Nanobody variants against a copper-binding protein from Acidobacteriota

This site on a copper-binding protein from Acidobacteriota posed a problem of mixed chemistry. Its strands and loops presented methionines and aromatic rings among acidic and basic side chains, so a binder had to cover greasy surface while accommodating the charges beside it. All structures and outcomes described here were predicted by computer, and none was measured.

The target sequence: MKRRSFVTAALAAVCTACAKKGENRFDYGEAKKKYELKGVVVNLKPEDRVVVVKHEKIGDWMEAMTMEFPVPSAEEFGKLKPGAAIRATVNVNDMFFWLTGITVE

The starting nanobody: QLQLVESGGGLVQAGGSLRLSCTASGSIGNAGWFRQGPGKEREFVAVIMSSGGSTYYVDSVKGRFTISRDNAKNTLYLQMNSLKSEDTAVYYCAASPPGDYRDLYWGKGTRVTVSS

The predicted pose of the binder on its target:
């Protein structure tokens, strides 16, 4: 049995997916567009640092609706409570999006 | 690991229509389409969200392209109408599993050529 026969199927650095192991950060790259969000917190998903927000129309990006938003900053996530009215920046990079600059009103 | 396979590409005359499909090996969360034209960087085309099925499109395809999904079949679609030569590209689907906000998985692409 050759070590090389495992390179594609059983190599020590198994990648298509190898990048996943080192990337448990919220690394969405650089925002290409930024929008302002106004909405109300419906629910929180702490294990994923995700907030569910019933938001007003967000520029030309999203109609008014209820969506999940990643919040990369643990400090900012900690401000959030169900029922709170918030404003935030929505950062968009292609199909990635995340909240920063959260203000609880 | 999510695996994605696109199909439905081909040669079509300007003004025509094509429907692309992307079948996933498992459940899909947020999912979208990208494209790469000759000599260009890959660009975003459309996304459909896991929550509520909301969609967002790059301006150049609004009103002409429709993204949709069939969760029972783990399949993503792109209906492309009123095709222009500028839509010529390799089209890639991309998706994350449900609840995954970090990893994005990609298909190998399907070629669309729009002839005048």
């Amino acid at each position: 049995m050759k070590r090389r026969s495992f390179v594609t199927a059983a190599l020590a650095a198994v990648c298509t997916a190898c990048a996943k192991k080192g990337e448990n950060r919220f690394d969405y790259g650089e925002a290409k567009k930024k929008y302002e969000l106004k909405g109300v917190v419906v629910n929180l998903k702490p294990e994923d640092r995700v907030v569910v927000v019933k938001h007003e129309k967000i520029g030309d990006w999203m109609e008014a609706m209820t969506m999940e938003f990643p919040v990369p900053s643990a400090e900012e996530f900690g401000k959030l409570k169900p029922g709170a009215a918030i404003r935030a920046t929505v950062n968009v990079n292609d199909m990635f999006f995340w909240l920063t600059g959260i203000t609880v009103e | 690991q999510l695996q994605l396979v696109e199909s439905g590409g081909g040669l079509v005359q300007a003004g025509g229509s094509l429907r692309l499909s992307c079948t996933a090996s498992g459940s899909i969360g947020n999912a979208g389409w990208f494209r790469q034209g000759p000599g260009k960087e890959r660009e975003f085309v459309a996304v459909i969200m896991s929550s509520g099925g909301s969609t967002y499109y790059v301006d150049s395809v609004k009103g002409r392209f429709t993204i949709s999904r069939d969760n029972a079949k783990n399949t993503l679609y792109l209906q492309m109408n009123s095709l222009k030569s500028e839509d010529t590209a390799v089209y890639y689907c991309a998706a994350s599993p449900p609840g995954d906000y970090r990893d994005l998985y990609w298909g190998k692409g399907t070629r669309v050529t729009v002839s005048s």

Numbering runs sequentially along each chain and follows no antibody scheme. At the outset, binder F34, F44, V47 and L104 gathered around target D94, M95 and F96. Binder M49, S54 and Y56 lay along the target loop bearing W61 and M62, while binder Y101 reached toward target E68. Each round made a swap in the best design so far, the incumbent.

Round 1. G32T was predicted to be severely harmful. Binder G32 had only grazed target M95, and with threonine there the nanobody could no longer be placed on the target with confidence. The position may have lacked room for a side chain, or needed a backbone conformation that glycine adopts easily. The starting design remained the incumbent.

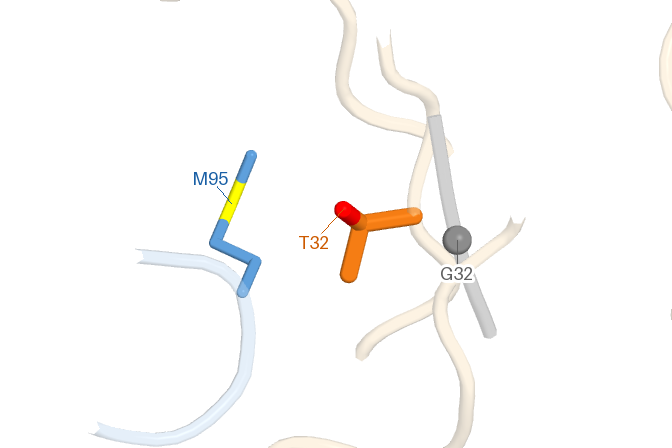
G32T near target M95, with the old side chain in gray, the new one in orange and the target in blue. Each close-up shows one of several predicted models, with close polar atoms joined by dashes; a bond that most other predictions lack is treated as absent in the text.

Round 2. S51M was expected to enhance affinity, and it was carried forward. The serine had scarcely reached target M65 and T66, whereas methionine lay against V52, M67 and E68. Its long, flexible side chain probably bridged a gap and covered nonpolar surface on the target's strands.

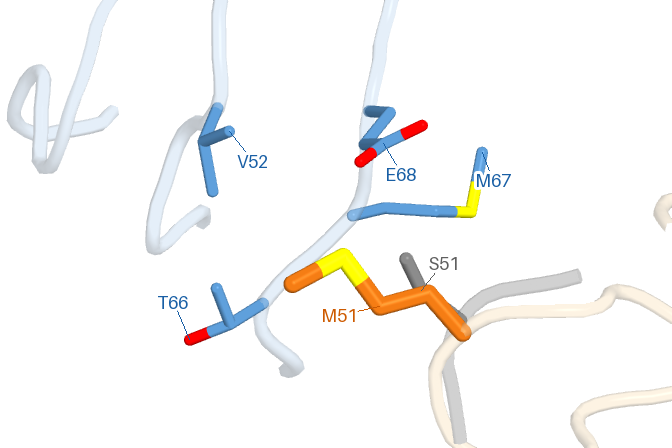
S51M with target V52, T66, M67 and E68.

Round 3. G32D was computed to be strongly unfavorable and was discarded. Once again, replacing the glycine beside target M95 left no reliable binding geometry. A carboxylate is a poor neighbor for methionine, but since neutral threonine had also failed, crowding or backbone strain seemed the likelier common cause.

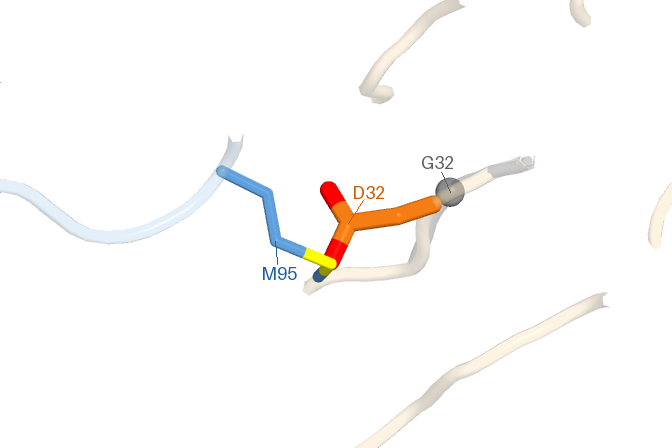
G32D beside target M95, with the variant laid onto the earlier design's pose.

Round 4. Y101L was expected to reduce affinity sharply, so the tyrosine stayed. It had rested against target V50, E68 and P70, hydrogen bonded to E68, and used its backbone to bond to target Y28. The leucine variant had no dependable pose. Leucine is hydrophobic but lacks both the flat ring and the hydroxyl, which suggested that greasiness alone was insufficient here.

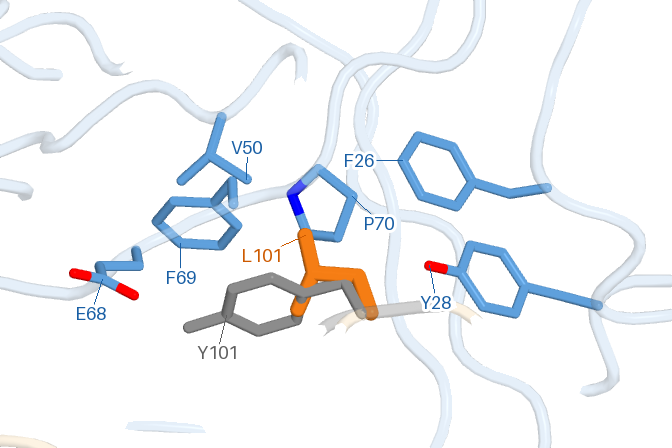
Y101L overlaid on the earlier design's pose, among target Y28, V50, E68 and P70.

Round 5. Y56A was predicted to be harmful and was dropped. In the incumbent, binder Y56 leaned on target W61 and hydrogen bonded to target K33, while alanine merely brushed W61 and M62. The nanobody shifted, bringing its Y101 against target D48, but this apparently did not repay the loss of the ring and its polar contact.

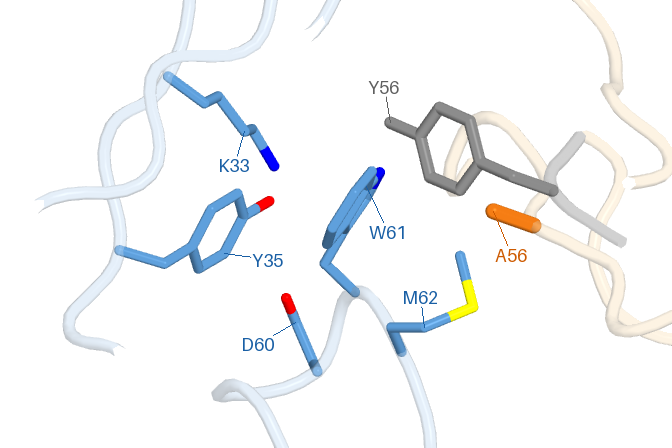
Y56A with target K33, Y35, D60, W61 and M62.

Round 6. M49F was computed to be strongly favorable and joined S51M in the incumbent. The methionine had been touching target M62, M67 and F97, and phenylalanine kept these partners while also engaging W61. A broad, rigid ring plausibly filled this cluster of aromatic and sulfur-bearing side chains more completely. The pose moved as well: binder Y101 met target F97, binder R102 hydrogen bonded to the backbone of target D48, and binder S54 left target M65. Some of the gain may have come from that reseating.

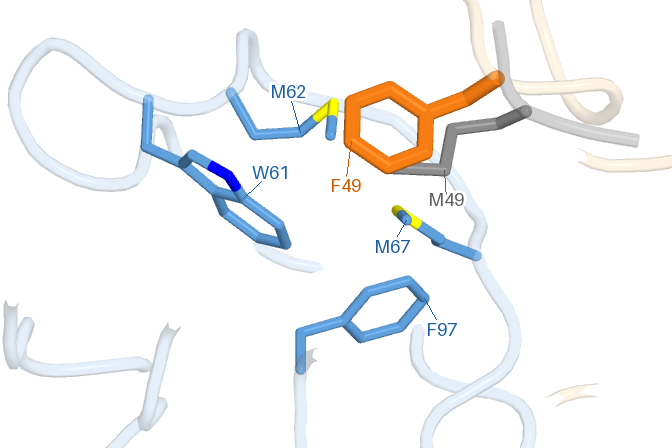
M49F among target W61, M62, M67 and F97.

Round 7. F49L was expected to reduce affinity, and F49 was retained. Leucine held on to target M67 and F97 but lost W61 and M62. Elsewhere, binder Y56 exchanged its bond to target K33 for contacts with V92 and D94, including a hydrogen bond to the D94 backbone. Binder Y101 and R102 parted from target F97 and F26, respectively. The smaller side chain seemed unable to span the cluster.

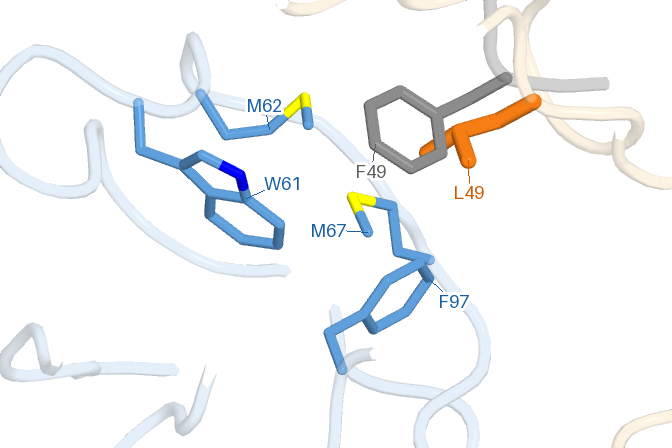
F49L with target W61, M62, M67 and F97.

Round 8. P97L was predicted to be harmless but of no benefit, so the incumbent stood. Neither proline nor leucine at this binder position kept up any contact with the target, which probably explained why such different side chains fared alike.

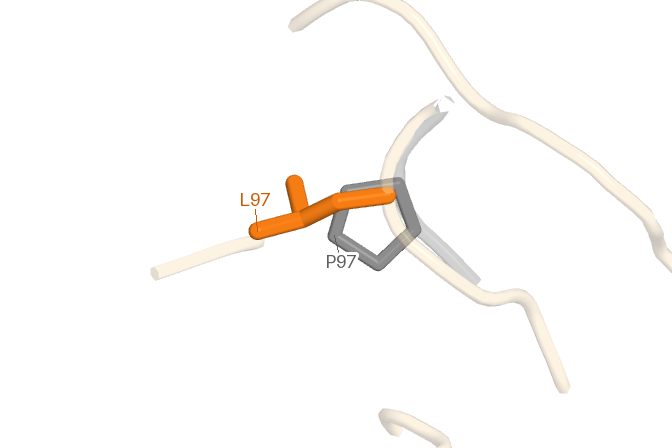
P97L in the binder, with no target residue near enough to be drawn.

Round 9. Y56F was computed to be unfavorable and was set aside. The ring still lay against target W61, but removing the hydroxyl removed the hydrogen bond to target K33. This implied that the hydroxyl had been contributing, and that a plain phenyl ring on W61 offered nothing to replace it.

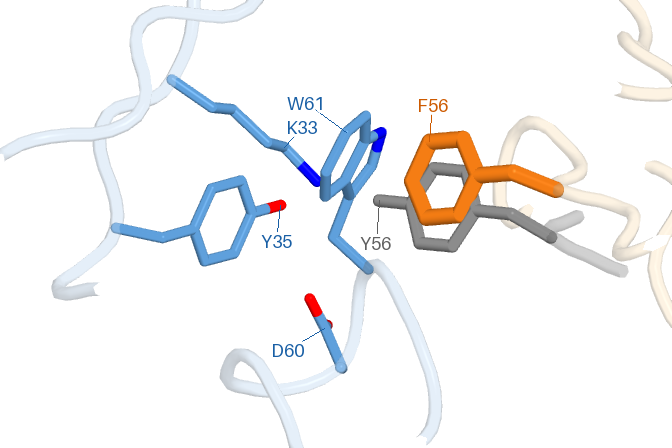
Y56F near target K33, Y35, D60 and W61.

Round 10. S54T was predicted to be harmful, and serine was kept. Both residues sat against target M62, so the contacts did not account for the difference. Threonine's added methyl group may have been awkward to fit so close to the backbone.

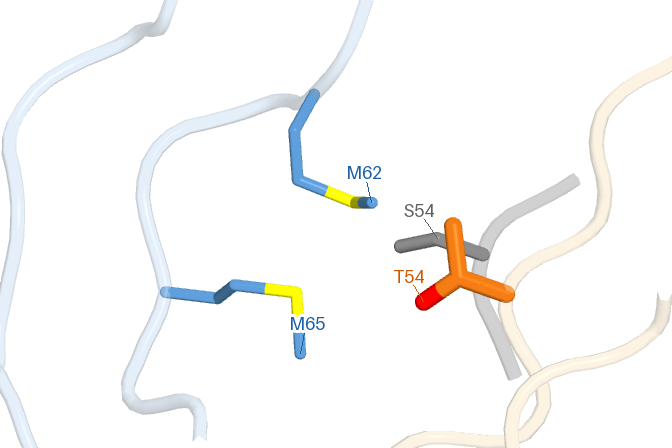
S54T beside target M62 and M65.

Round 11. R102D was predicted to be helpful and entered the incumbent. The arginine had touched target R25 and F26 and bonded to the backbone of D48, but it also held a positive charge close to that of R25. Aspartate nestled against target R25 and Y28, hydrogen bonding to Y28 and to the F26 backbone. Nearby, binder D103 gained a hydrogen bond to target N24, while the backbone of binder Y101 lost its bond to target Y28. Relief of the repulsion and the new polar contacts were both plausible contributors.

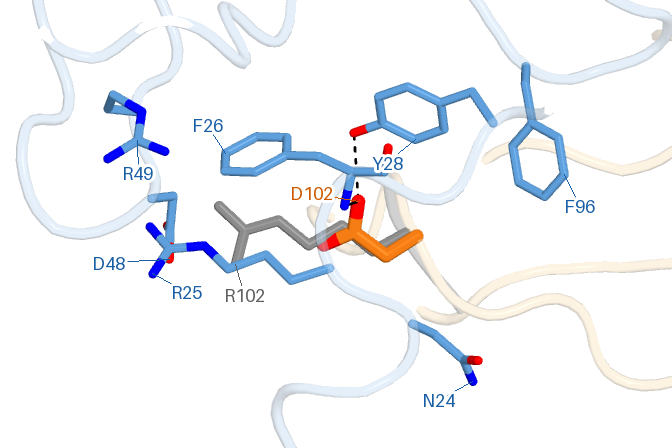
R102D with target N24, R25, F26, Y28 and D48.

Round 12. With Y101G, affinity was expected to fall steeply, and the swap was rejected. Glycine removed the side chain that had covered target V50, E68, P70 and F97 and bonded to E68, and no trustworthy placement remained. Together with the leucine result, this pointed to the tyrosine as an anchor of the modelled interface.

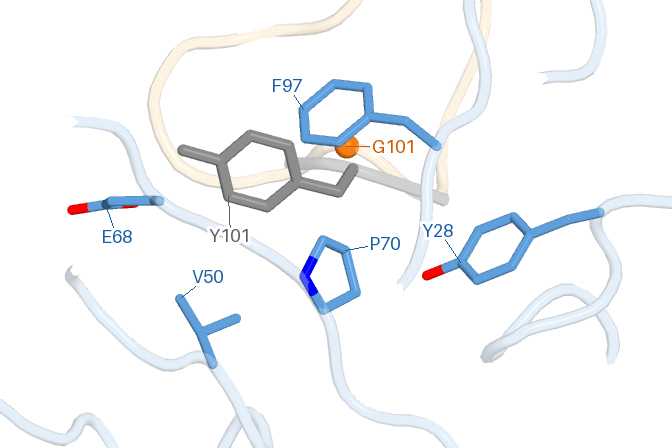
Y101G laid onto the earlier design's pose, with target Y28, V50, E68, P70 and F97.

Round 13. S54L was computed to be highly unfavorable and went no further. Serine had contacted only target M62, whereas leucine reached E63 and M65 too, so the added contacts were no guide to the outcome. Perhaps leucine crowded the target loop or shielded acidic E63 from water. The penalty had grown from threonine to leucine, consistent with a limit on size.

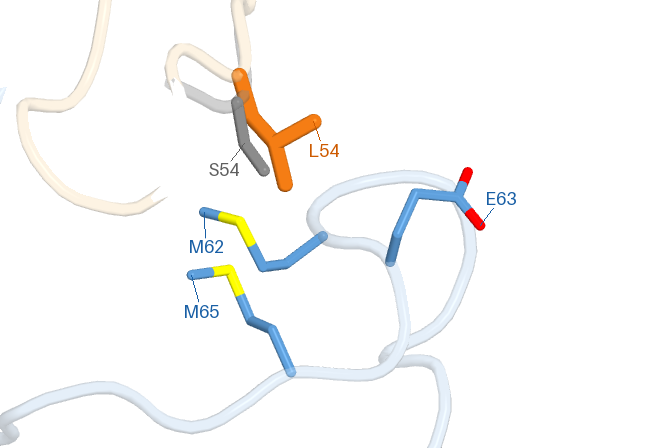
S54L with target M62, E63 and M65.

Round 14. L104A was predicted to be very harmful, leaving the incumbent in place. Leucine had lain across target M95 and F96, and alanine reached only F96. Binder F44 also lost target M95, and binder D102 no longer packed against target Y28. The leucine therefore appeared both to cover hydrophobic surface and to support other parts of the interface.

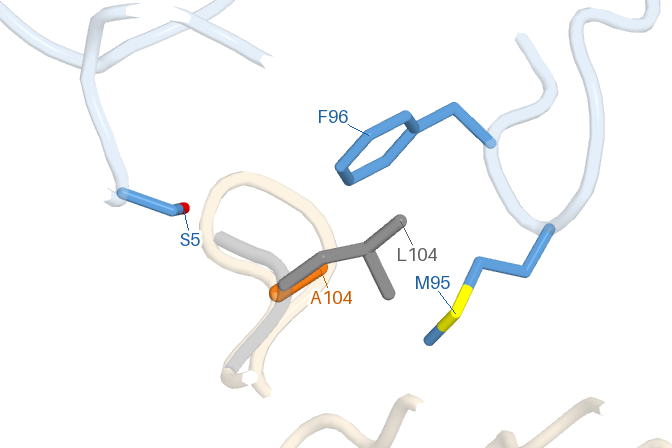
L104A near target S5, M95 and F96, with the old binder laid onto the new pose.

Round 15. Y56W was expected to leave affinity about unchanged, and Y56 stayed. Tryptophan gave up the hydrogen bond to target K33 but remained on W61 and extended to D60. Its larger ring may have made up in packing what it lost in bonding, which phenylalanine had not managed.

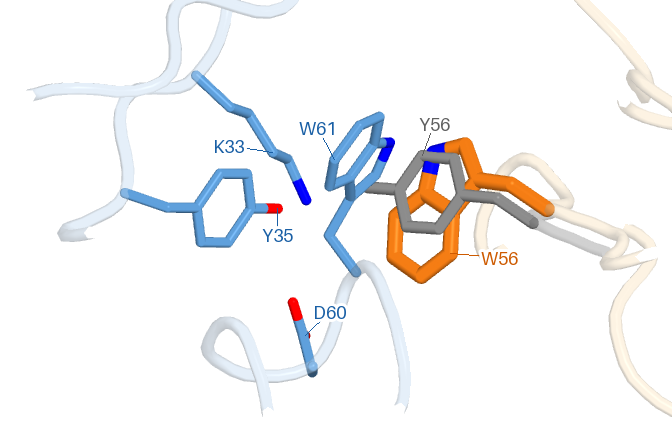
Y56W among target K33, Y35, D60 and W61.

Round 16. D102N was computed to be roughly neutral and was not adopted. Asparagine preserved the contact with target R25 and the hydrogen bonds to Y28 and the F26 backbone. It lost the packing against Y28, while binder Y101 recovered its backbone bond to that residue. Negative charge thus seemed dispensable, and the earlier gain more likely came from replacing arginine with a short hydrogen-bonding side chain.

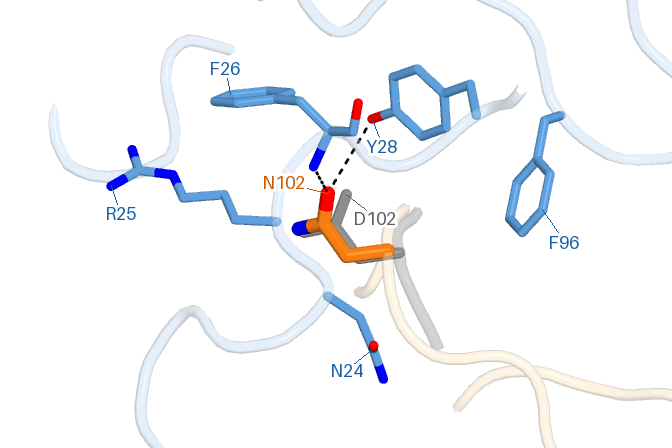
D102N with target N24, R25, F26, Y28 and F96.

The best design overall was M49F+S51M+R102D. Its interface was modelled with confidence, and it was computed to be far more favorable than the starting nanobody.

Its sequence: QLQLVESGGGLVQAGGSLRLSCTASGSIGNAGWFRQGPGKEREFVAVIFSMGGSTYYVDSVKGRFTISRDNAKNTLYLQMNSLKSEDTAVYYCAASPPGDYDDLYWGKGTRVTVSS

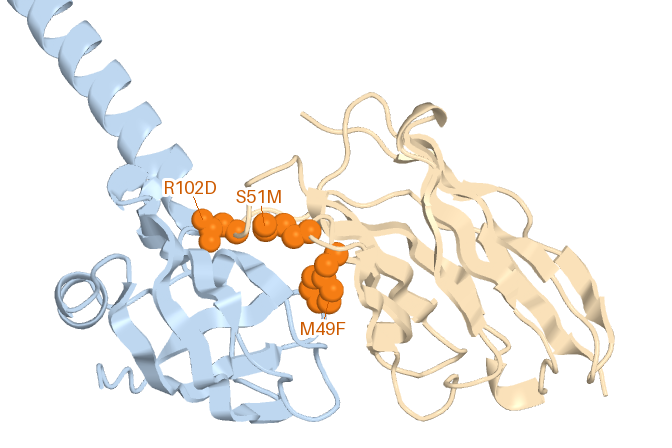
The whole final complex, with the target in pale blue, the binder in pale orange and the side chains changed by M49F+S51M+R102D as orange spheres.

The predictions favored a binder with substantial, well-fitted side chains on the target's hydrophobic patches. Binder F49 supplied a ring for target W61, M62, M67 and F97, and binder M51 had the reach for target M67 and E68. Binder L104 covered target M95 and F96, with binder F34, F44 and V47 also meeting M95, although these were never varied. Binder Y101 combined packing with a hydrogen bond to target E68. Binder position 56 did best with tyrosine or tryptophan against target W61, and position 102 with aspartate or asparagine facing the target loop from R25 to Y28.

The predictions argued against replacing binder G32, enlarging S54, or trimming the side chains at 49, 56, 101 and 104. They also disfavored arginine beside target R25. In these models, the target rewarded size at its hydrophobic patches, short polar groups at its basic loop, and small residues where room appeared tight.